The target was a peptidylprolyl isomerase.

Target sequence: MRESKRSNQSEEKNQERVELRNPRKSSSNQGQRGRTFPKKGQTCVVHYTGMLQNGKKFDSSRDRNKPFKFRIGKQEVIKGFEEGAAQMSLGQRAKLTCTPDVAYGATGHPGVIPPNATLIFDVELLNLE

Starting antibody Fv, numbered sequentially along each chain: VH: QVQLQESGPGLVKPSETLSLTCTVSGFPLSKHPLHWVRQAPGKGLEWLGVILLPNLKFYNTPFTSRLTISVDTSKNQFSLKLSSVTAADTAVYYCARLSGSYLDHWGQGTLVTVSS VL: EIVLTQSPDFQSVTPKEKVTITCRASQSVSSKLHWYQQKPDQSPKLLIKHASTLVSGIPSRFSGSGSGTDFTLTINSLEAEDAATYYCQQGLSKYLTFGQGTKLEIK

The predicted pose of the binder on its target:
């Protein structure tokens, strides 16, 4: 584990812990534009790919060929993933850039997430249940 | 203050599913993933697995077909299910908190006996 | 899989003597090797992290050394309360592994 001069939130501006970028507006035939958002307690059905900032993939529901489900607002996923998903509309595909303080922090995880890693999740909100 | 407590049935019949819960408080689960570790009577420690949020699971290889680890963060509960148990699954089961690369807090353990 | 092999499996030791327990990893784990003490009927307790860093509250008679593949736990002047089983654990891999354990008894 490497200690830099950085705490788990010092690199961010004082409030930007998750950056949502839409790499491409969904043009799928779902017909739903950006109006329906997850409500607390709803189940989000997503495909996601998790990457380190250098593009190295560490997890993907697409590789498993099985959508991932979680309840929004129930802390079933890391904080950055949840905060970013809450800002997505049904049918949207977006990149969530999660700074360490809303991801795995200074600790990371052995063999998977380096210390102080910013994570990028390519997330598609397929359905709300 | 960090608290971890395992709970579940003390006795499970062969071929059934062993189900355990670890109730936790005092730390965020996203920063400190929980691990299951077991210890058969008179034997060493055997790592079972971990779940990283959102849903990344790693299981010790012999258990990949029988083990399910899950989390319910609204209840601060970390769960283990082990299907098709035999007497070889008799052990004390621990939940333990990962910090960095080491397990810094352990529950008291709960003995599960697999017997007819 | 990273296999950790401890030596010895068992040792009977006189109080006040120096005890050395080794842990050999099947591949380098850098300094991500940690030591635990387990007294009878108790949960394991972390003693040493990162090969050599003594955990707060652990007596200074315990020390650790090594990196890569070869690691040592030393108890300098054994006390009766140190009768326990000691385990090494690597945290380099996402698949954690433990050594088979070293049981110390006091004679």
């Amino acid at each position: 584990m490497r200690e830099s001069k950085r705490s788990n939130q010092s690199e961010e501006k004082n409030q930007e812990r998750v950056e949502l970028r839409n790499p491409r507006k969904s043009s799928s035939n779902q017909g739903q534009r950006g109006r329906t958002f997850p409500k607390k307690g709803q189940t989000c059905v997503v495909h996601y790919t998790g990457m380190l900032q250098n593009g190295k993939k560490f997890d993907s529901s697409r590789d498993r060929n099985k959508p991932f489900k979680f309840r929004i607002g129930k802390q079933e996923v890391i904080k950055g993933f949840e905060e970013g998903a809450a800002q997505m509309s049904l049918g949207q595909r977006a990149k969530l850039t999660c700074t360490p303080d809303v991801a795995y922090g200074a600790t990371g995880h052995p063999g998977v997430i380096p210390p102080n890693a910013t994570l990028i999740f390519d997330v598609e909100l397929l359905n709300l249940e | 203050q960090v608290q971890l407590q395992e709970s579940g049935p003390g006795l499970v019949k062969p071929s059934e599913t062993l189900s355990l819960t670890c109730t936790v408080s005092g730390f965020p689960l996203s920063k400190h993933p929980l691990h299951w570790v077991r210890q058969a009577p008179g034997k060493g420690l055997e790592w079972l697995g971990v779940i990283l949020l959102p849903n990344l699971k790693f299981y010790n290889t012999p258990f990949t077909s029988r083990l399910t680890i899950s989390v319910d963060t609204s209840k601060n509960q970390f769960s283990l299910k082990l299907s098709s148990v035999t007497a070889a699954d008799t052990a004390v089961y621990y939940c333990a908190r990962l910090s960095g690369s080491y397990l810094d807090h352990w529950g008291q353990g709960t003995l599960v006996t697999v017997s007819s | 899989e990273i296999v950790l092999t401890q030596s010895p499996d068992f040792q009977s030791v006189t109080p006040k003597e120096k005890v050395t327990i080794t842990c050999r990893a099947s591949q380098s784990v850098s300094s991500k090797l940690h030591w635990y003490q387990q007294k009878p009927d108790q949960s394991p307790k972390l003693l040493i992290k990162h090969a050599s860093t003594l955990v707060s509250g652990i007596p200074s008679r315990f020390s650790g050394s090594g990196s890569g593949t070869d690691f040592t736990l030393t108890i300098n002047s054994l006390e009766a309360e140190d009768a326990a089983t000691y385990y090494c654990q690597q945290g380099l891999s996402k698949y954690l592994t433990f050594g088979q354990g070293t049981k110390l008894e006091i004679k």

Every structure and binding outcome described here was predicted by computation rather than measured.

The first candidate, light-chain L92Y in CDR-L3, was predicted to be neutral. The leucine had formed a backbone-to-backbone hydrogen bond with target G111, whereas the tyrosine only grazed target P110 and G111. The starting design remained the incumbent.

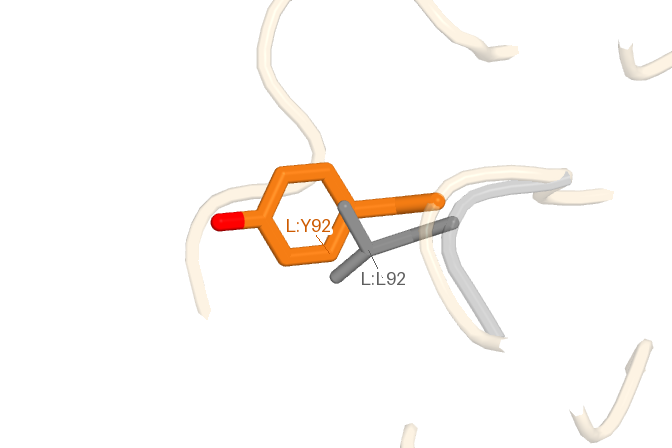
Light-chain L92Y, with the old side chain in gray and the new in orange; target residues, blue in these close-ups, were too distant to be drawn. Each close-up shows one of several predicted models, with close polar atoms joined by dashes; the text counts only contacts that most of the models share.

With light-chain S93G, predicted binding was unchanged. This CDR-L3 serine had only brushed target P110, and the glycine lay just as loosely against P110 and G111, suggesting that the side chain contributed little. The mutation was not kept.

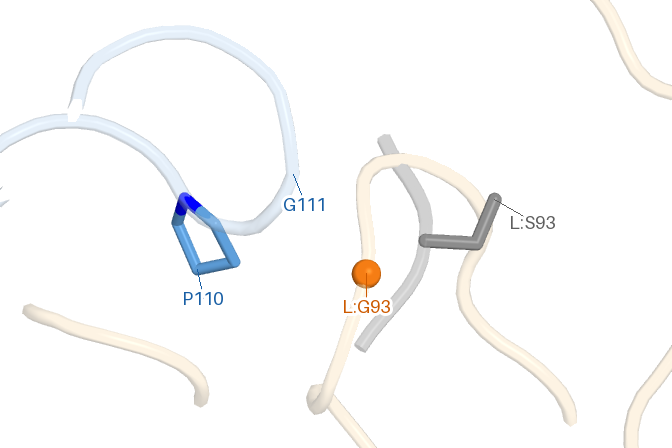
Light-chain S93G beside target P110 and G111.

Heavy-chain P54M in CDR-H2 was predicted to be beneficial. The proline had rested against target Y48, F68 and V77. Methionine kept those contacts, reached target F81 and F121, and hydrogen-bonded through its backbone to Y48. Heavy-chain L53 also gained contact with target I78. The long, flexible, nonpolar side chain probably filled this largely aromatic pocket more completely than the compact proline ring. This candidate became the incumbent.

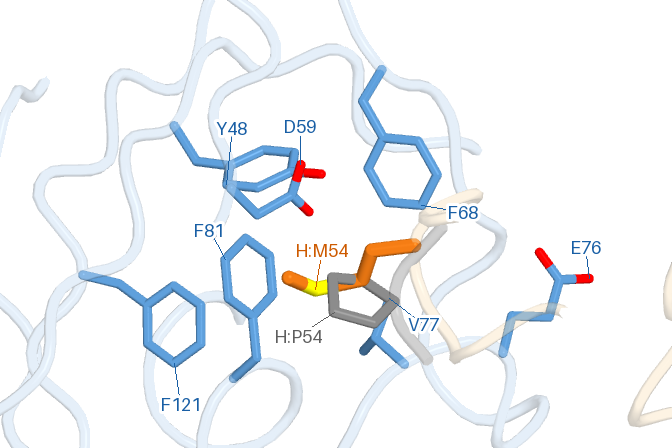
Heavy-chain P54M among target Y48, F68, V77, F81 and F121.

Heavy-chain L53F/M54G with light-chain S93G was inferior by the score and was dropped. Glycine gave up the methionine's pocket contacts, while heavy-chain F53 exchanged packing against target V77 and I78 for a backbone hydrogen bond to Y104. The pose shifted, and heavy-chain L98 and light-chain K94 lost interactions with target P110. Emptying the pocket was a likely cause, although M54G was not tested alone.

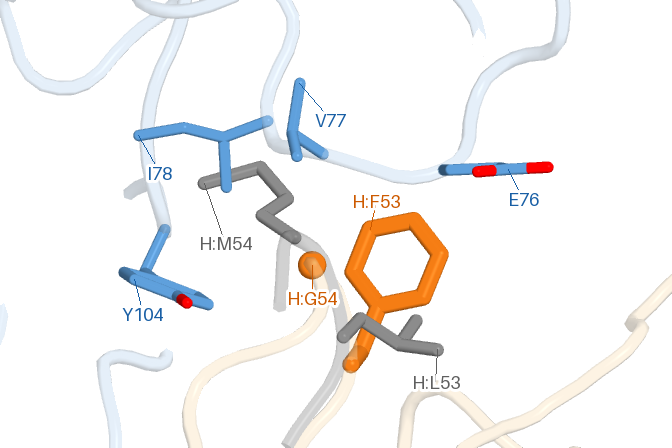
Heavy-chain L53F/M54G near target E76, V77, I78 and Y104, with the old binder overlaid on the new pose.

Light-chain G91L left predicted binding unchanged, and the incumbent stood. The new CDR-L3 leucine settled against target P110, which the glycine had scarcely reached, but heavy-chain L98 lost its contact with the same proline. One nonpolar contact appeared to have replaced another.

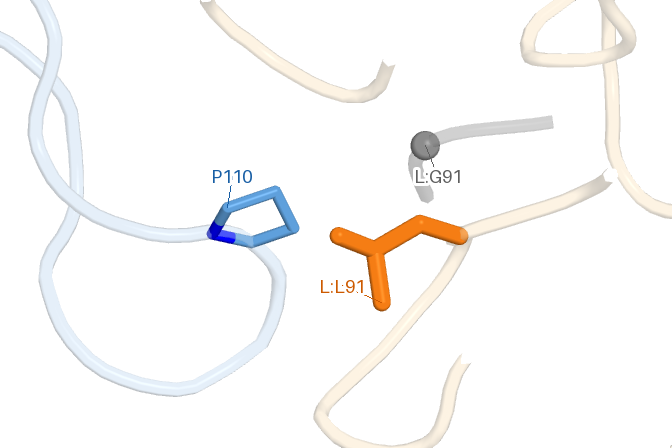
Light-chain G91L next to target P110.

For heavy-chain L53Q/F58H with light-chain S93Y, the predicted effect was negative. The glutamine lay against target I78 and Y104 rather than V77 and I78, the histidine retained contact with target V112, and the tyrosine only skimmed target P110 and G111. Placing more polar groups on nonpolar surfaces may have been costly, but the individual effects could not be separated. None of the mutations was retained.

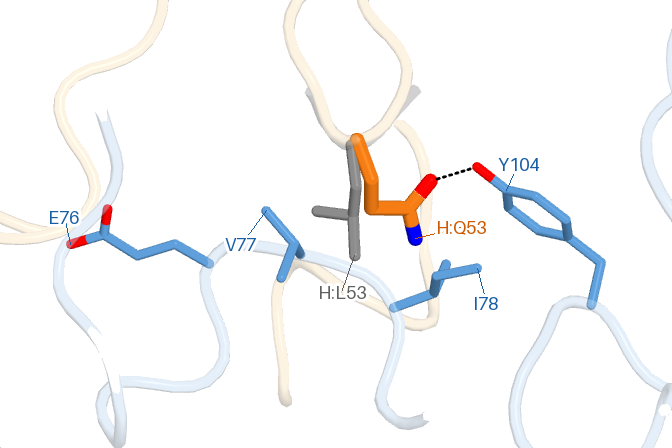
Heavy-chain L53Q with target E76, V77, I78 and Y104.

Predicted binding was reduced by heavy-chain L52I/L53M with light-chain L96Y. The isoleucine still met target H109, the methionine contacted target E76 and V77 instead of V77 and I78, and the tyrosine came only marginally within reach of target P110. The binder shifted, losing both the packing of heavy-chain L98 and the backbone hydrogen bond of light-chain K94 with P110. Those losses may have outweighed a new hydrogen bond from heavy-chain framework residue T73 to target E76. The incumbent was kept.

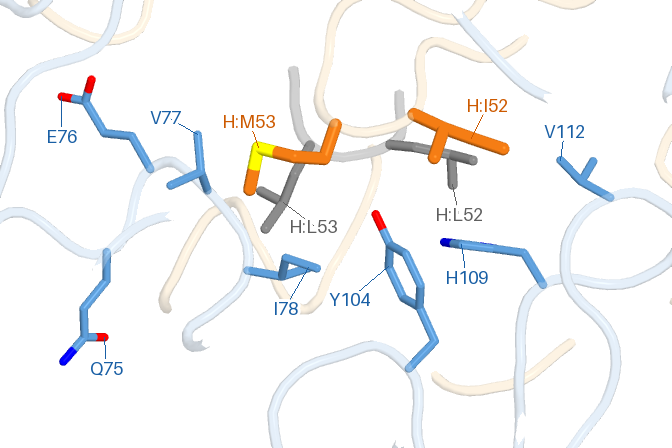
Heavy-chain L52I/L53M near target E76, V77, I78, Y104 and H109.

Heavy-chain H32F/L53M/G100D was superior by the score. Here the methionine preserved the leucine's contacts with target V77 and I78, added E76, and made a backbone hydrogen bond to Y104. Light-chain K94 gained a backbone hydrogen bond to target H109. Like their predecessors, heavy-chain F32 in CDR-H1 only brushed target T107, and D100 in CDR-H3 only brushed T107 and P110. Although its contacts changed most, L53M had also appeared in the preceding candidate and could not be credited alone. All three mutations passed into the new incumbent.

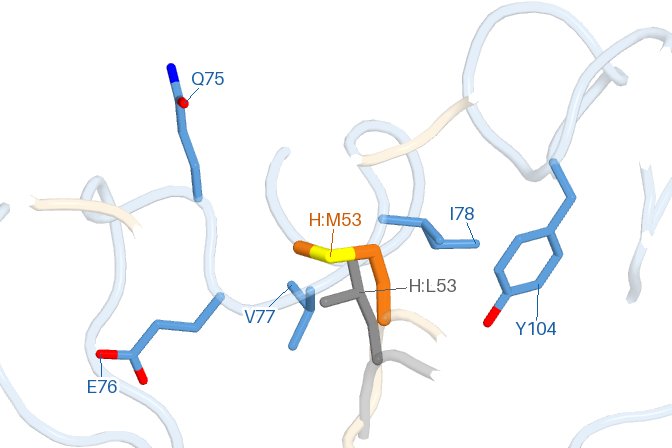
Heavy-chain L53M alongside target Q75, E76, V77, I78 and Y104.

Heavy-chain S30T/S99T with light-chain S93N was predicted to be strongly deleterious and was discarded. The faint contacts of heavy-chain position 30 moved from target A103 and Y104 to Q75, E76 and V77. Heavy-chain T99 had no stable partner, and light-chain N93 stayed peripheral. Elsewhere in the heavy chain, P33 gained contact with target H109, but K31 and M53 lost their backbone hydrogen bonds to target T107 and Y104, and L98 came away from target P110. The cost therefore seemed to be largely indirect.

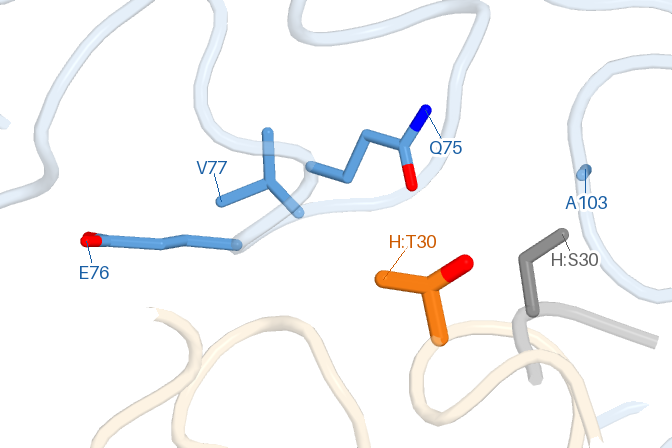
Heavy-chain S30T with target Q75, E76, V77 and A103.

On its own, heavy-chain S30T had a negative predicted effect. The CDR-H1 threonine packed against target V77, whereas the serine had only grazed A103 and Y104. This added contact did not explain the decline, and the incumbent stayed in place.

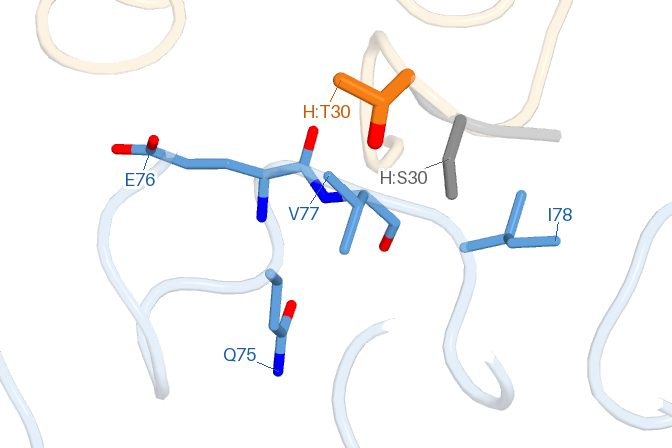
Heavy-chain S30T near target Q75, E76, V77 and I78, with the old binder overlaid on the new pose.

Light-chain G91D/S93N/K94T greatly reduced predicted binding. In the incumbent, light-chain G91 and S93 lay at the edge of target P110, while K94 made backbone hydrogen bonds to target H109 and P110 and leaned on V112. The candidate could not be placed reliably on the target, so its contacts were unknown. Disturbing the K94 interactions or introducing a charge beside the proline were both possible explanations. The mutations were set aside.

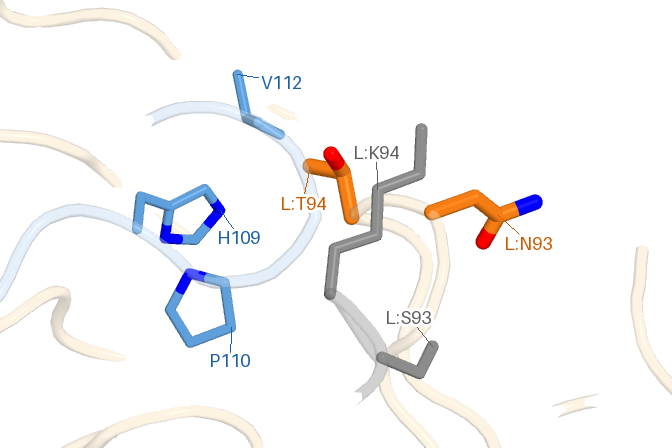
Light-chain S93N/K94T with target H109, P110 and V112.

Heavy-chain L52G was inferior by the score and was not adopted. The leucine had packed against target Y104 and H109, but glycine kept only a slight touch on Y104. Heavy-chain K31 and light-chain K94 lost their backbone hydrogen bonds to target T107 and H109, although heavy-chain D100 gained one to T107. The leucine's bulk probably helped seat this target loop against both antibody chains.

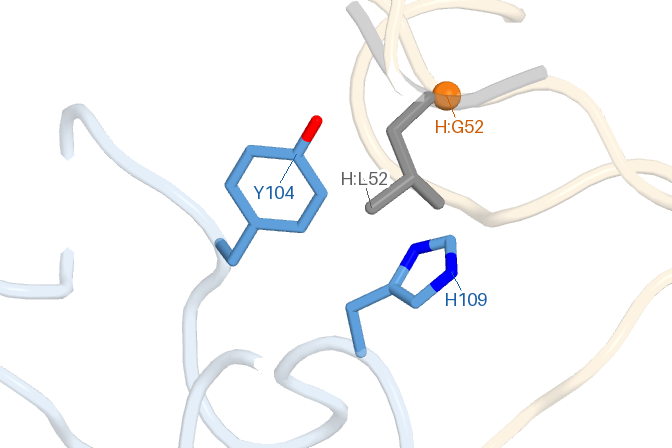
Heavy-chain L52G beside target Y104 and H109.

With heavy-chain S30T/F58I/L98G, predicted binding was improved. The threonine packed against target E76 and V77, the isoleucine kept target V112 but released H109, and the glycine gave up target P110. In the heavy chain, F32, P33 and D100 gained packing against target T107, G108 and P115, respectively, while M53 left E76 and V77. Light-chain K94 lost its hydrogen bond to target P110. The smaller residues may have let the heavy-chain loops settle differently, and since S30T alone had been unfavorable, the gain apparently depended on one or both accompanying mutations. This candidate became the incumbent.

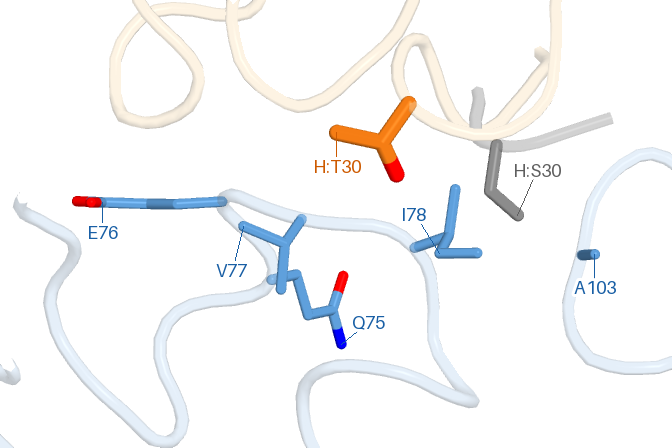
Heavy-chain S30T among target Q75, E76, V77, I78 and A103.

Heavy-chain S99T in CDR-H3 was predicted to be deleterious. The serine had lightly touched target T107 and G108, and the threonine brushed only T107. Heavy-chain D100 gained a backbone hydrogen bond with T107, but heavy-chain P33, I58 and D100 lost their packing against target G108, V112 and P115. The branched side chain may have disturbed the fit of the surrounding loops, and the mutation was not kept.

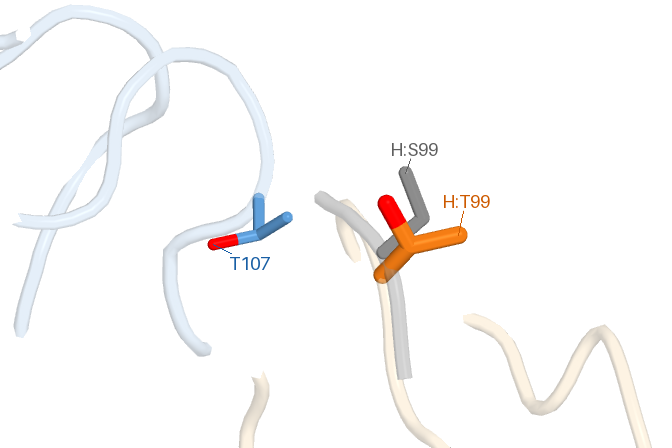
Heavy-chain S99T next to target T107.

The best design overall carried heavy-chain S30T/H32F/L53M/P54M/F58I/L98G/G100D and the original light chain. Its predicted binding was greatly improved over the start, and its interface was modelled with confidence.

Final sequence: VH: QVQLQESGPGLVKPSETLSLTCTVSGFPLTKFPLHWVRQAPGKGLEWLGVILMMNLKIYNTPFTSRLTISVDTSKNQFSLKLSSVTAADTAVYYCARGSDSYLDHWGQGTLVTVSS VL: EIVLTQSPDFQSVTPKEKVTITCRASQSVSSKLHWYQQKPDQSPKLLIKHASTLVSGIPSRFSGSGSGTDFTLTINSLEAEDAATYYCQQGLSKYLTFGQGTKLEIK

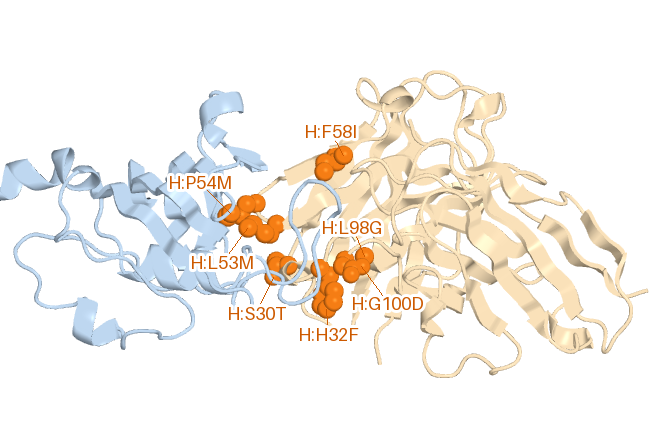
The whole final complex, with the target in pale blue, the binder in pale orange and the side chains that differ from the start as orange spheres.

Taken together, the predictions favored a nonpolar CDR-H2. The clearest preferences were a long, flexible methionine at heavy-chain position 54, in the pocket of target Y48, F68, V77, F81 and F121, and a leucine at position 52 against target Y104 and H109. Heavy-chain M53, against target I78, Y104 and F121, and I58, against V112, were supported only in combinations, as were T30, F32, G98 and D100. The favored design also engaged the target loop from T107 to P115 through CDR-H1, CDR-H3 and light-chain K94 and L96. The predictions argued against glycine at heavy-chain position 52, threonine at 99, and S30T alone. Less directly, they disfavored glycine at heavy-chain position 54, polar replacements at 53 and 58, and changing light-chain K94 together with its neighbors.